A nanobody against a Corynebacterium DNA repair methyltransferase

The target was methylated-DNA--[protein]-cysteine S-methyltransferase from Corynebacterium, a type of protein that repairs DNA by moving a methyl group from a damaged base onto its own cysteine.

Target sequence: MLAHSTYTSPTGNYILCAHNDSVCGIWRDEQAPKKHLTQATANPNHPTLKNLSTWLDKYFAGENPDPTTLKLQLEGTSFQLLVWEELLTIPYGHTESYGAIARRVAKRVGKPNMSAQAIGGAVGKNPISIVIPCHRVVGAKGQLTGYAGGIATKQWLLEHEHKHGFTT

Starting nanobody (VHH): QVQLQESGGGLVQAGGSLRLSCAASGSVSGFNSMGWYRQAPGKQRELLASILKGYPIIYADSVKDRFTISRDNAKNTVYLQINSLKPEDTAVYYCNSRVTDPDGILVDYWGQGTQVTVSS

In silico complex, binder last:
């Protein structure tokens, strides 16, 4: 059973989505997949969505809430899941390059190398913004090359984490 | 150092089931995830299922309704129950452990693999 709610943040409004008792989506409201919007029931009192809202409250207050307190449901190709799992390992206040992620994924599947563009594609399809920290992926020289929620949001999130990163 | 030992592979008829085991030994502090992969001849190694630190559990779309990953923390062992096996599931199945060392560097450990062969 799909449920959704709206979360208001300093970076704009997000659609939060749960499948049964697990988080399955966090998108900017203009980026939410049409399937999830049409199939989900608005339920702001859903326990999973309330827990997620509390987690986001802590994040935007400058804390580093532990993502393992959330039940996540990730569905995708083996490649997408490998990439999203790599994103979860990037610490708060830190960044990784697309190339570094590509090298780690290539090693896990037994390939000599892998394109950073393929990594970028999977990063851009991240279904659970902020909790899976695709905003922490940057170009080799720190370039903010893209973000599904817009580069201004990505920059805000990185600056937010940098500002508060020494308290955690 | 983490050492991984897989077991439970073998020959099974199509439609059958196996339970793969992966026993972990050594230092597990900073443990990030344990997962199962497979590699068929001539194919790339693919992620099937993973148990991340804490919760959640991840399943690849190709196996999500037939395979179940679980963990027994007392035995420091991760299992993969593989049901409704098809000849296409024939592969070497590998256990992987991902551990963050004290410097924050993520290190992968791999088992030697266990062969699963599904006959028609």
């Amino acid at each position: 059973m799909l449920a959704h709610s709206t979360y208001t943040s300093p970076t704009g409004n997000y659609i939060l989505c749960a499948h049964n008792d697990s988080v399955c989506g966090i998108w900017r409201d203009e980026q939410a997949p049409k399937k999830h919007l049409t199939q989900a029931t608005a339920n702001p009192n859903h326990p999973t969505l309330k827990n997620l809202s509390t987690w986001l409250d802590k994040y935007f207050a400058g804390e580093n809430p532990d993502p393992t307190t959330l039940k996540l449901q990730l569905e995708g190709t083996s490649f997408q899941l490998l990439v999203w799992e790599e994103l979860l390992t990037i610490p708060y206040g830190h960044t990784e390059s697309y190339g570094a992620i590509a090298r780690r994924v290539a090693k896990r599947v037994g390939k000599p190398n892998m394109s950073a563009q393929a990594i970028g594609g999977a990063v851009g399809k991240n279904p659970i913004s902020i909790v899976i920290p695709c905003h922490r992926v940057v170009g080799a020289k720190g370039q903010l090359t893209g973000y599904a929620g817009g580069i201004a949001t990505k920059q805000w999130l990185l600056e937010h984490e940098h500002k508060h990163g020494f308290t955690t | 150092q983490v050492q991984l030992q897989e077991s439970g592979g073998g020959l099974v008829q199509a439609g059958g089931s196996l339970r793969l085991s992966c026993a972990a030994s050594g230092s597990v502090s900073g443990f990030n995830s344990m997962g199962w992969y497979r590699q068929a001849p001539g194919k790339q190694r693919e992620l099937l299922a993973s148990i991340l630190k804490g919760y959640p559990i991840i399943y690849a779309d190709s196996v999500k309704d037939r395979f179940t990953i679980s963990r027994d923390n007392a035995k420091n062992t991760v299992y993969l129950q593989i049901n409704s096996l098809k000849p296409e599931d024939t592969a070497v199945y590998y256990c992987n452990s991902r551990v963050t060392d004290p410097d924050g560097i993520l290190v992968d450990y791999w088992g030697q693999g266990t062969q699963v062969t599904v006959s028609s």

The site on the target comprised a strand from Lys71 to Gly76, a helical face bearing Leu81, Leu82, Glu85, Glu86 and Thr89, and a neighbouring stretch from Arg108 to Lys111. The nanobody met it with both framework and CDR residues. Numbering runs sequentially along each chain and follows no antibody scheme. All structures were predicted and all binding outcomes inferred from them, with nothing measured.

1. The run began with R98K in CDR3. The binder's Arg98 formed a salt bridge with target Glu86 and lay against target Arg108, close to the like charges of that residue and Arg104. The substitution was predicted to be very harmful, and the starting sequence remained the working design. Lysine bridged to Glu85 instead, and binder Tyr37 lost its hydrogen bond to target Arg108, although binder Asp108 gained a salt bridge there. Positive charge alone was apparently insufficient, perhaps because arginine's flat guanidinium group can reach Glu86 while stacking against another arginine.

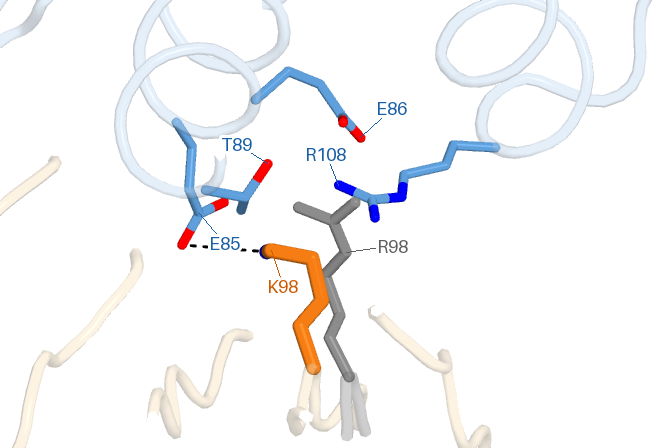
R98K is shown with the old side chain in gray, the new one in orange, and target Glu85, Glu86, Thr89 and Arg108 in blue. Here and below, any dashes link polar atoms that lie close in one sampled model; the text follows the consensus of the predictions, so the two can differ.

2. K53N replaced a CDR2 lysine that only grazed target Thr68. It was predicted to be harmless but no improvement, and was not kept. Asparagine brushed Thr68 just as lightly, suggesting that a shorter, neutral polar residue could serve at this edge of the interface.

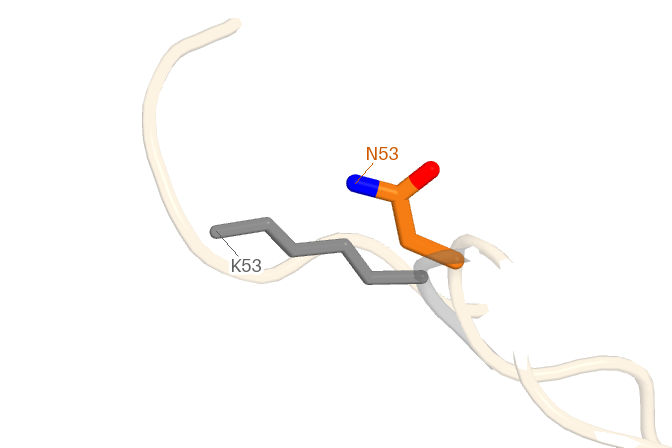
K53N is shown in close-up, with no target residue near enough to be drawn.

3. Next came Y55D, at a CDR2 tyrosine that rested against target Lys71. This too was predicted to be harmless, and the working design stayed as it was. The aspartate found no lasting partner, not even the oppositely charged lysine, so the ring's contact had probably contributed little.

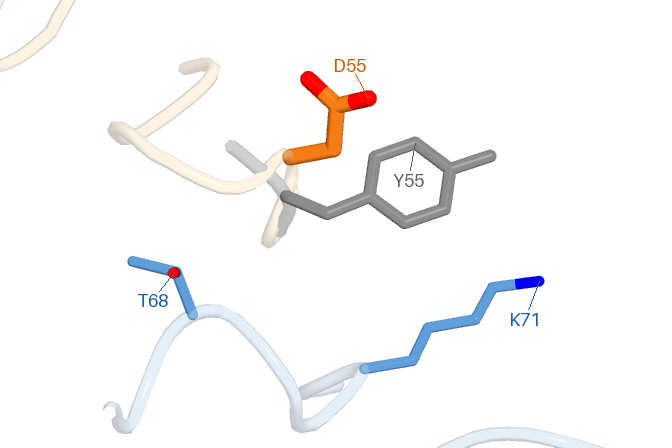
Y55D is shown with target Thr68 and Lys71.

4. R98N put a short, neutral amide in place of the arginine that engaged target Glu86 and Arg108. The round was predicted to be strongly harmful and was discarded. Asn98 scarcely reached Arg108, and the Tyr37 hydrogen bond disappeared again. New contacts from binder Tyr55 to Thr68, Ala60 to Ser78 and Asp108 to target Arg108 did not compensate. Asparagine presumably lacked both the reach and the charge for the acidic patch on the helix.

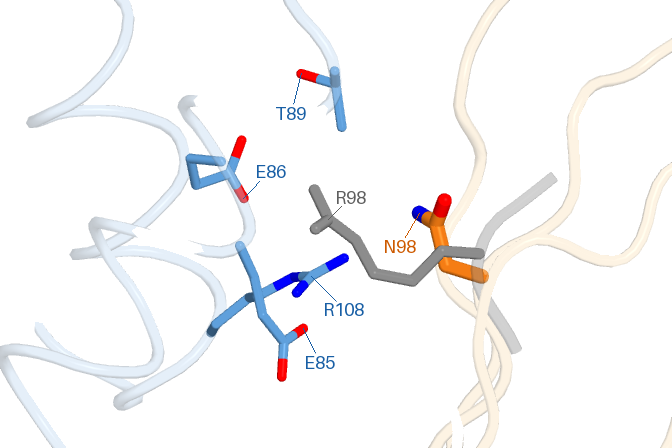
R98N is shown with target Glu85, Glu86, Thr89 and Arg108.

5. With R98I, the same arginine, salt-bridged to target Glu86, gave way to a branched hydrocarbon. The change was predicted to be very harmful and was dropped. The complex could not be modelled with confidence, so no contacts could be read, but isolating a nonpolar group among charged residues would be expected to be unfavourable.

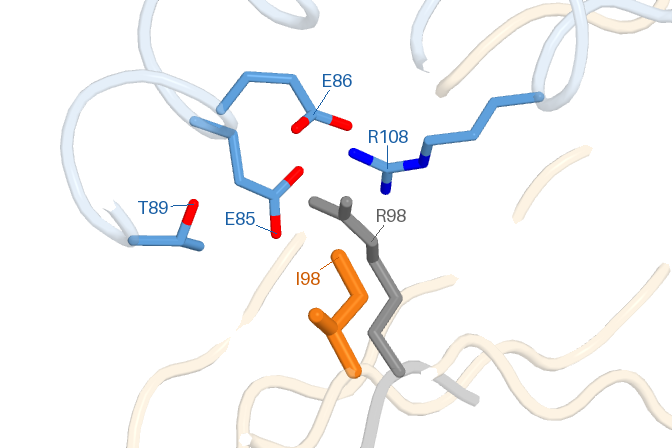
R98I is shown with target Glu85, Glu86, Thr89 and Arg108.

6. V99N altered the next CDR3 residue, a valine with no consistent target contact. It was predicted to be harmless, without a gain, and was not carried forward. Asn99 also stayed clear of the target, which probably explains the tolerance. Elsewhere, binder Pro56 lost contact with target Leu72, while Ile57 settled against that leucine and made a backbone hydrogen bond to Leu74.

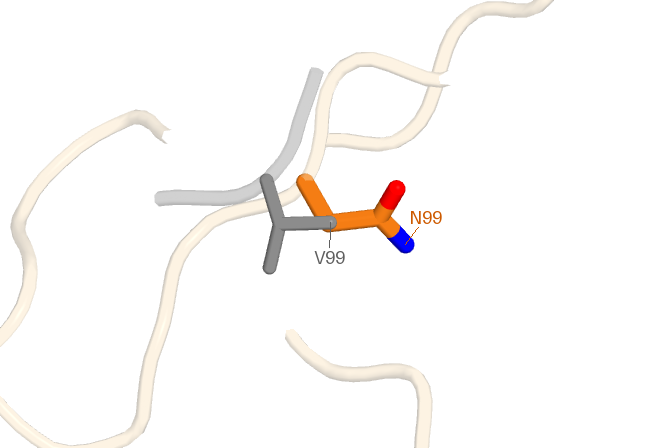
V99N is shown in close-up, with no target residue within drawing range.

7. In CDR2, P56I replaced a proline that sat against Leu72 of the target strand. This was predicted to be helpful, and it became the working design. Isoleucine kept the Leu72 contact, and neighbouring Ile57 now made backbone hydrogen bonds with both Leu72 and Leu74. Binder Tyr55 also reached Thr68, while Ser50 lost its hydrogen bond to Glu85. Proline constrains the backbone and suits a sheet poorly, whereas isoleucine favours an extended chain, so the substitution likely let CDR2 pair with the target strand.

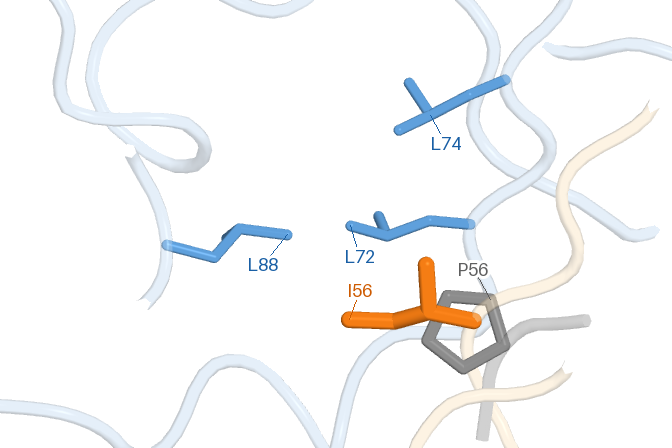
P56I is shown with target Leu72, Leu74 and Leu88.

8. D108L removed the binder's CDR3 aspartate, which in the new working design formed a salt bridge with the target's Arg108. It was predicted to be severely harmful, and the aspartate stayed. No reliable docking arrangement emerged. Leucine cannot pair with arginine, and the acid may also have been offsetting the repulsion between target Arg108 and binder Arg98.

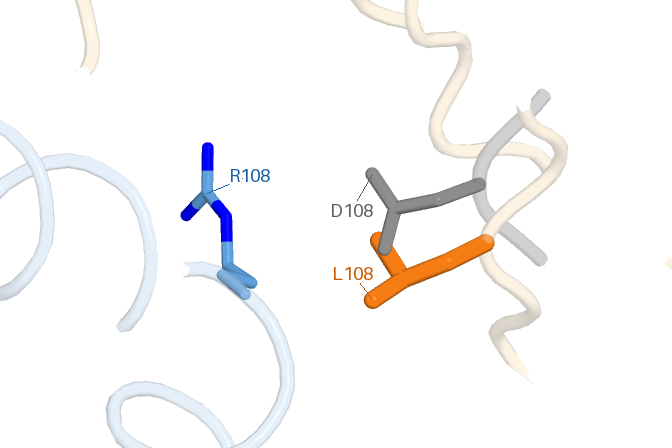
The binder's D108L is shown with the target's Arg108.

9. I57Y changed the CDR2 residue whose backbone bonded to target Leu72 and Leu74. The result was predicted to be harmful, though less so than the losses at 98 and 108, and isoleucine was retained. Tyr57 preserved that backbone bonding, and binder Tyr59 gained contacts with Gln73 and Gly76, while Lys53 lost its contact with Thr68. These shifts did not clearly account for the decline.

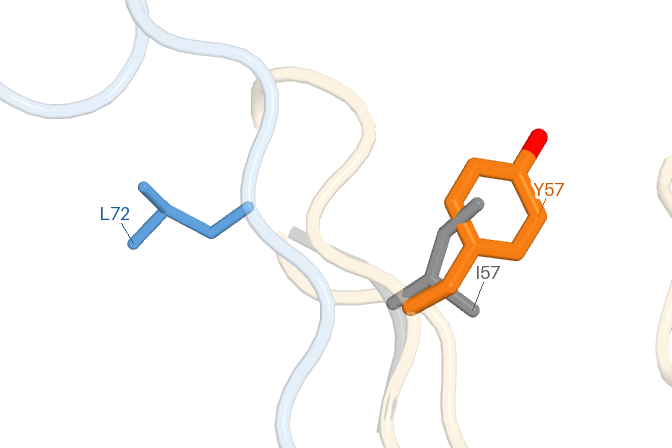
I57Y is shown with target Leu72.

10. L52G stripped the side chain from a CDR2 leucine that by now barely met target Leu88. It was predicted to be harmless overall and was not adopted. Glycine made only a faint contact with Glu85, and the nanobody shifted on the target. Binder Ser33, Tyr37 and Leu47 lost interactions with Glu85, Leu82 and Ser78 respectively, while Tyr37 and Leu47 gained contacts with target Arg108, and Gln44 with Gly110. The leucine may have helped set the orientation, with gains and losses roughly cancelling in its absence.

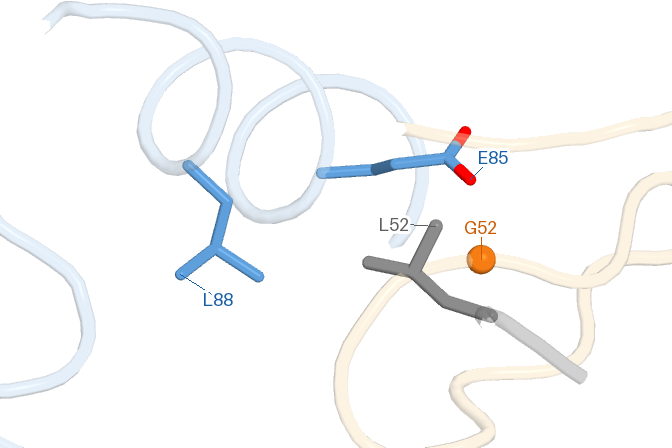
L52G is shown with target Glu85 and Leu88.

11. K53L returned to binder Lys53, which in this working design lay against target Thr68. Leucine was predicted to be very harmful and was rejected. It made no persistent target contact, although binder Tyr55 picked up Pro67 and Leu72, and Ile56 picked up Leu74. Since asparagine had been tolerated, the position may prefer a polar residue, but that comparison is uncertain because K53N was tried before P56I.

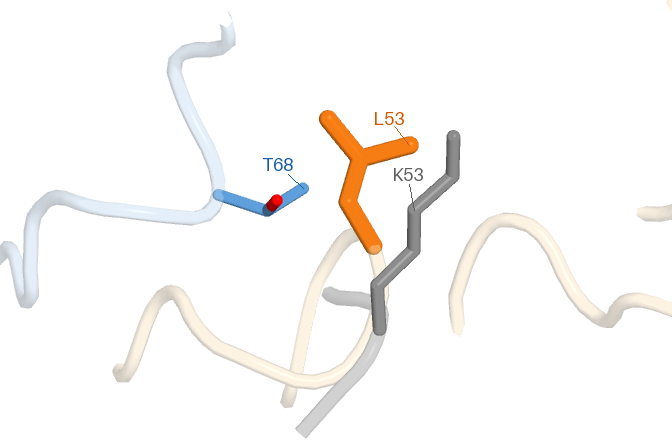
K53L is shown with target Thr68.

12. R98Q was made with binder Arg98 now bridging both Glu85 and Glu86 of the target and still lying against its Arg108. Glutamine was predicted to be strongly harmful, leaving the working design unchanged. It only brushed Glu86 and Arg108, while binder Lys53 lost Thr68 and Tyr55 gained Pro67. A longer amide than asparagine apparently still could not stand in for the guanidinium group.

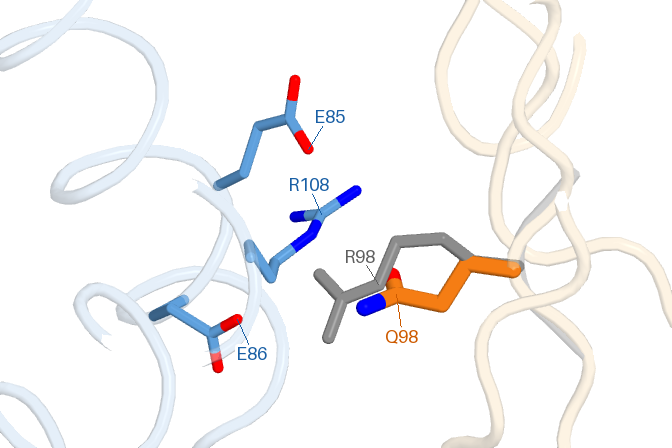
R98Q is shown with target Glu85, Glu86 and Arg108.

13. R98G removed that side chain altogether, along with its links to target Glu85, Glu86 and Arg108. This was also predicted to be very harmful and was set aside. The model gave no trustworthy placement of the nanobody, consistent with arginine acting as an anchor.

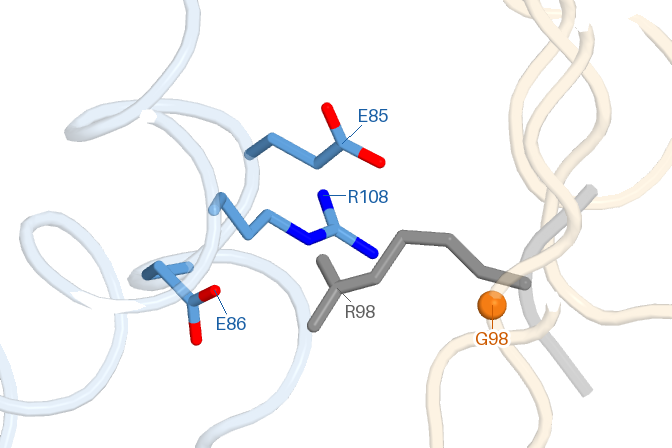
R98G is shown with target Glu85, Glu86 and Arg108.

14. Y59N exchanged a CDR2 tyrosine that met the target through a backbone hydrogen bond to Leu74. The substitution was predicted to be helpful and joined P56I in the working design. Asn59 made the same bond, and no other contact changed, so the contacts did not explain the gain. A small polar side chain may simply have been easier to accommodate beside the paired strands.

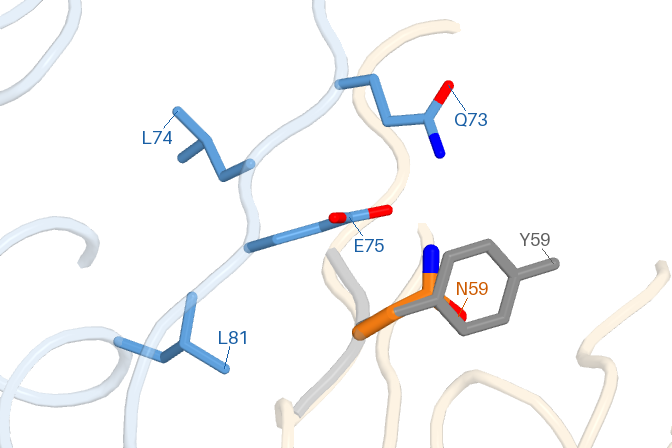
Y59N is shown with target Gln73, Leu74, Glu75 and Leu81.

15. I58L changed the branching of a CDR2 side chain that pressed against target Leu74, Leu81 and Glu85. It was predicted to be helpful and was kept. Leu58 held on to both leucines but no longer touched Glu85. Binder Ser50 regained its hydrogen bond to that glutamate, and Asn59 added a backbone hydrogen bond to Gly76. Leucine probably fitted the hydrophobic patch while leaving Glu85 room for a polar partner.

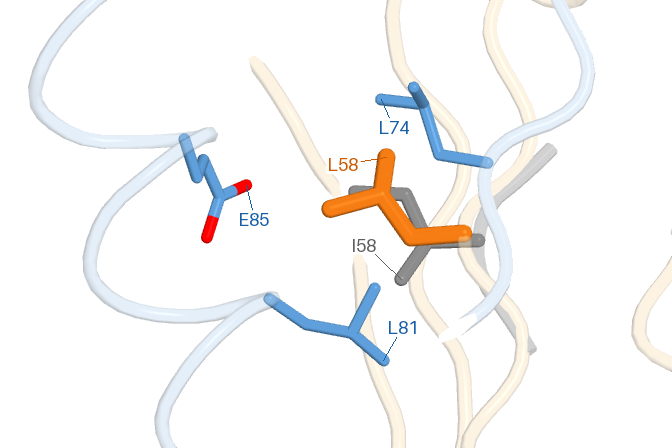
I58L is shown with target Leu74, Leu81 and Glu85.

The best design was therefore P56I+I58L+Y59N, predicted to be a large improvement on the start, with a confidently modelled interface.

Final sequence: QVQLQESGGGLVQAGGSLRLSCAASGSVSGFNSMGWYRQAPGKQRELLASILKGYIILNADSVKDRFTISRDNAKNTVYLQINSLKPEDTAVYYCNSRVTDPDGILVDYWGQGTQVTVSS

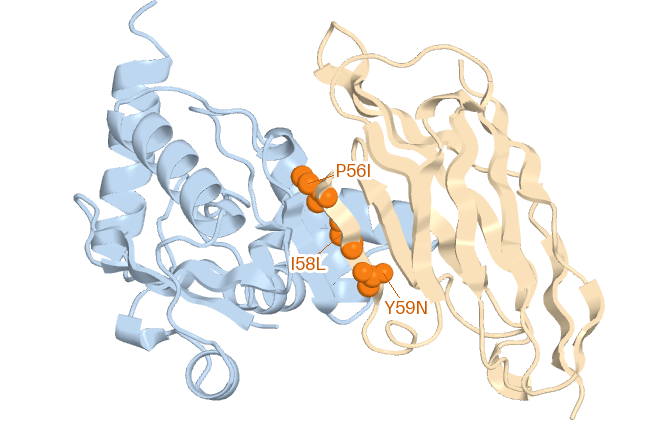
The whole final complex is shown with the target in pale blue, the binder in pale orange, and the side chains that differ from the start as orange spheres.

Taken together, the predictions favoured a binder whose CDR2 backbone, from 55 to 59, paired with target Leu72, Leu74 and Gly76. That segment did best with isoleucine rather than proline at 56, isoleucine rather than tyrosine at 57, leucine at 58 against target Leu74 and Leu81, and asparagine at 59. At the charged patch, they favoured arginine at binder 98 for target Glu85 and Glu86, and aspartate at binder 108 for target Arg108. Framework Tyr37 and Leu47 covered the helix leucines, Ser33 and Ser50 bonded to Glu85, and Lys64 paired with Glu75, although none of these binder positions was varied. Positions 52, 55 and 99 each tolerated the one substitution tried. The changes to avoid, by these predictions, were replacing Arg98, even with lysine, and putting leucine at binder position 53 or 108.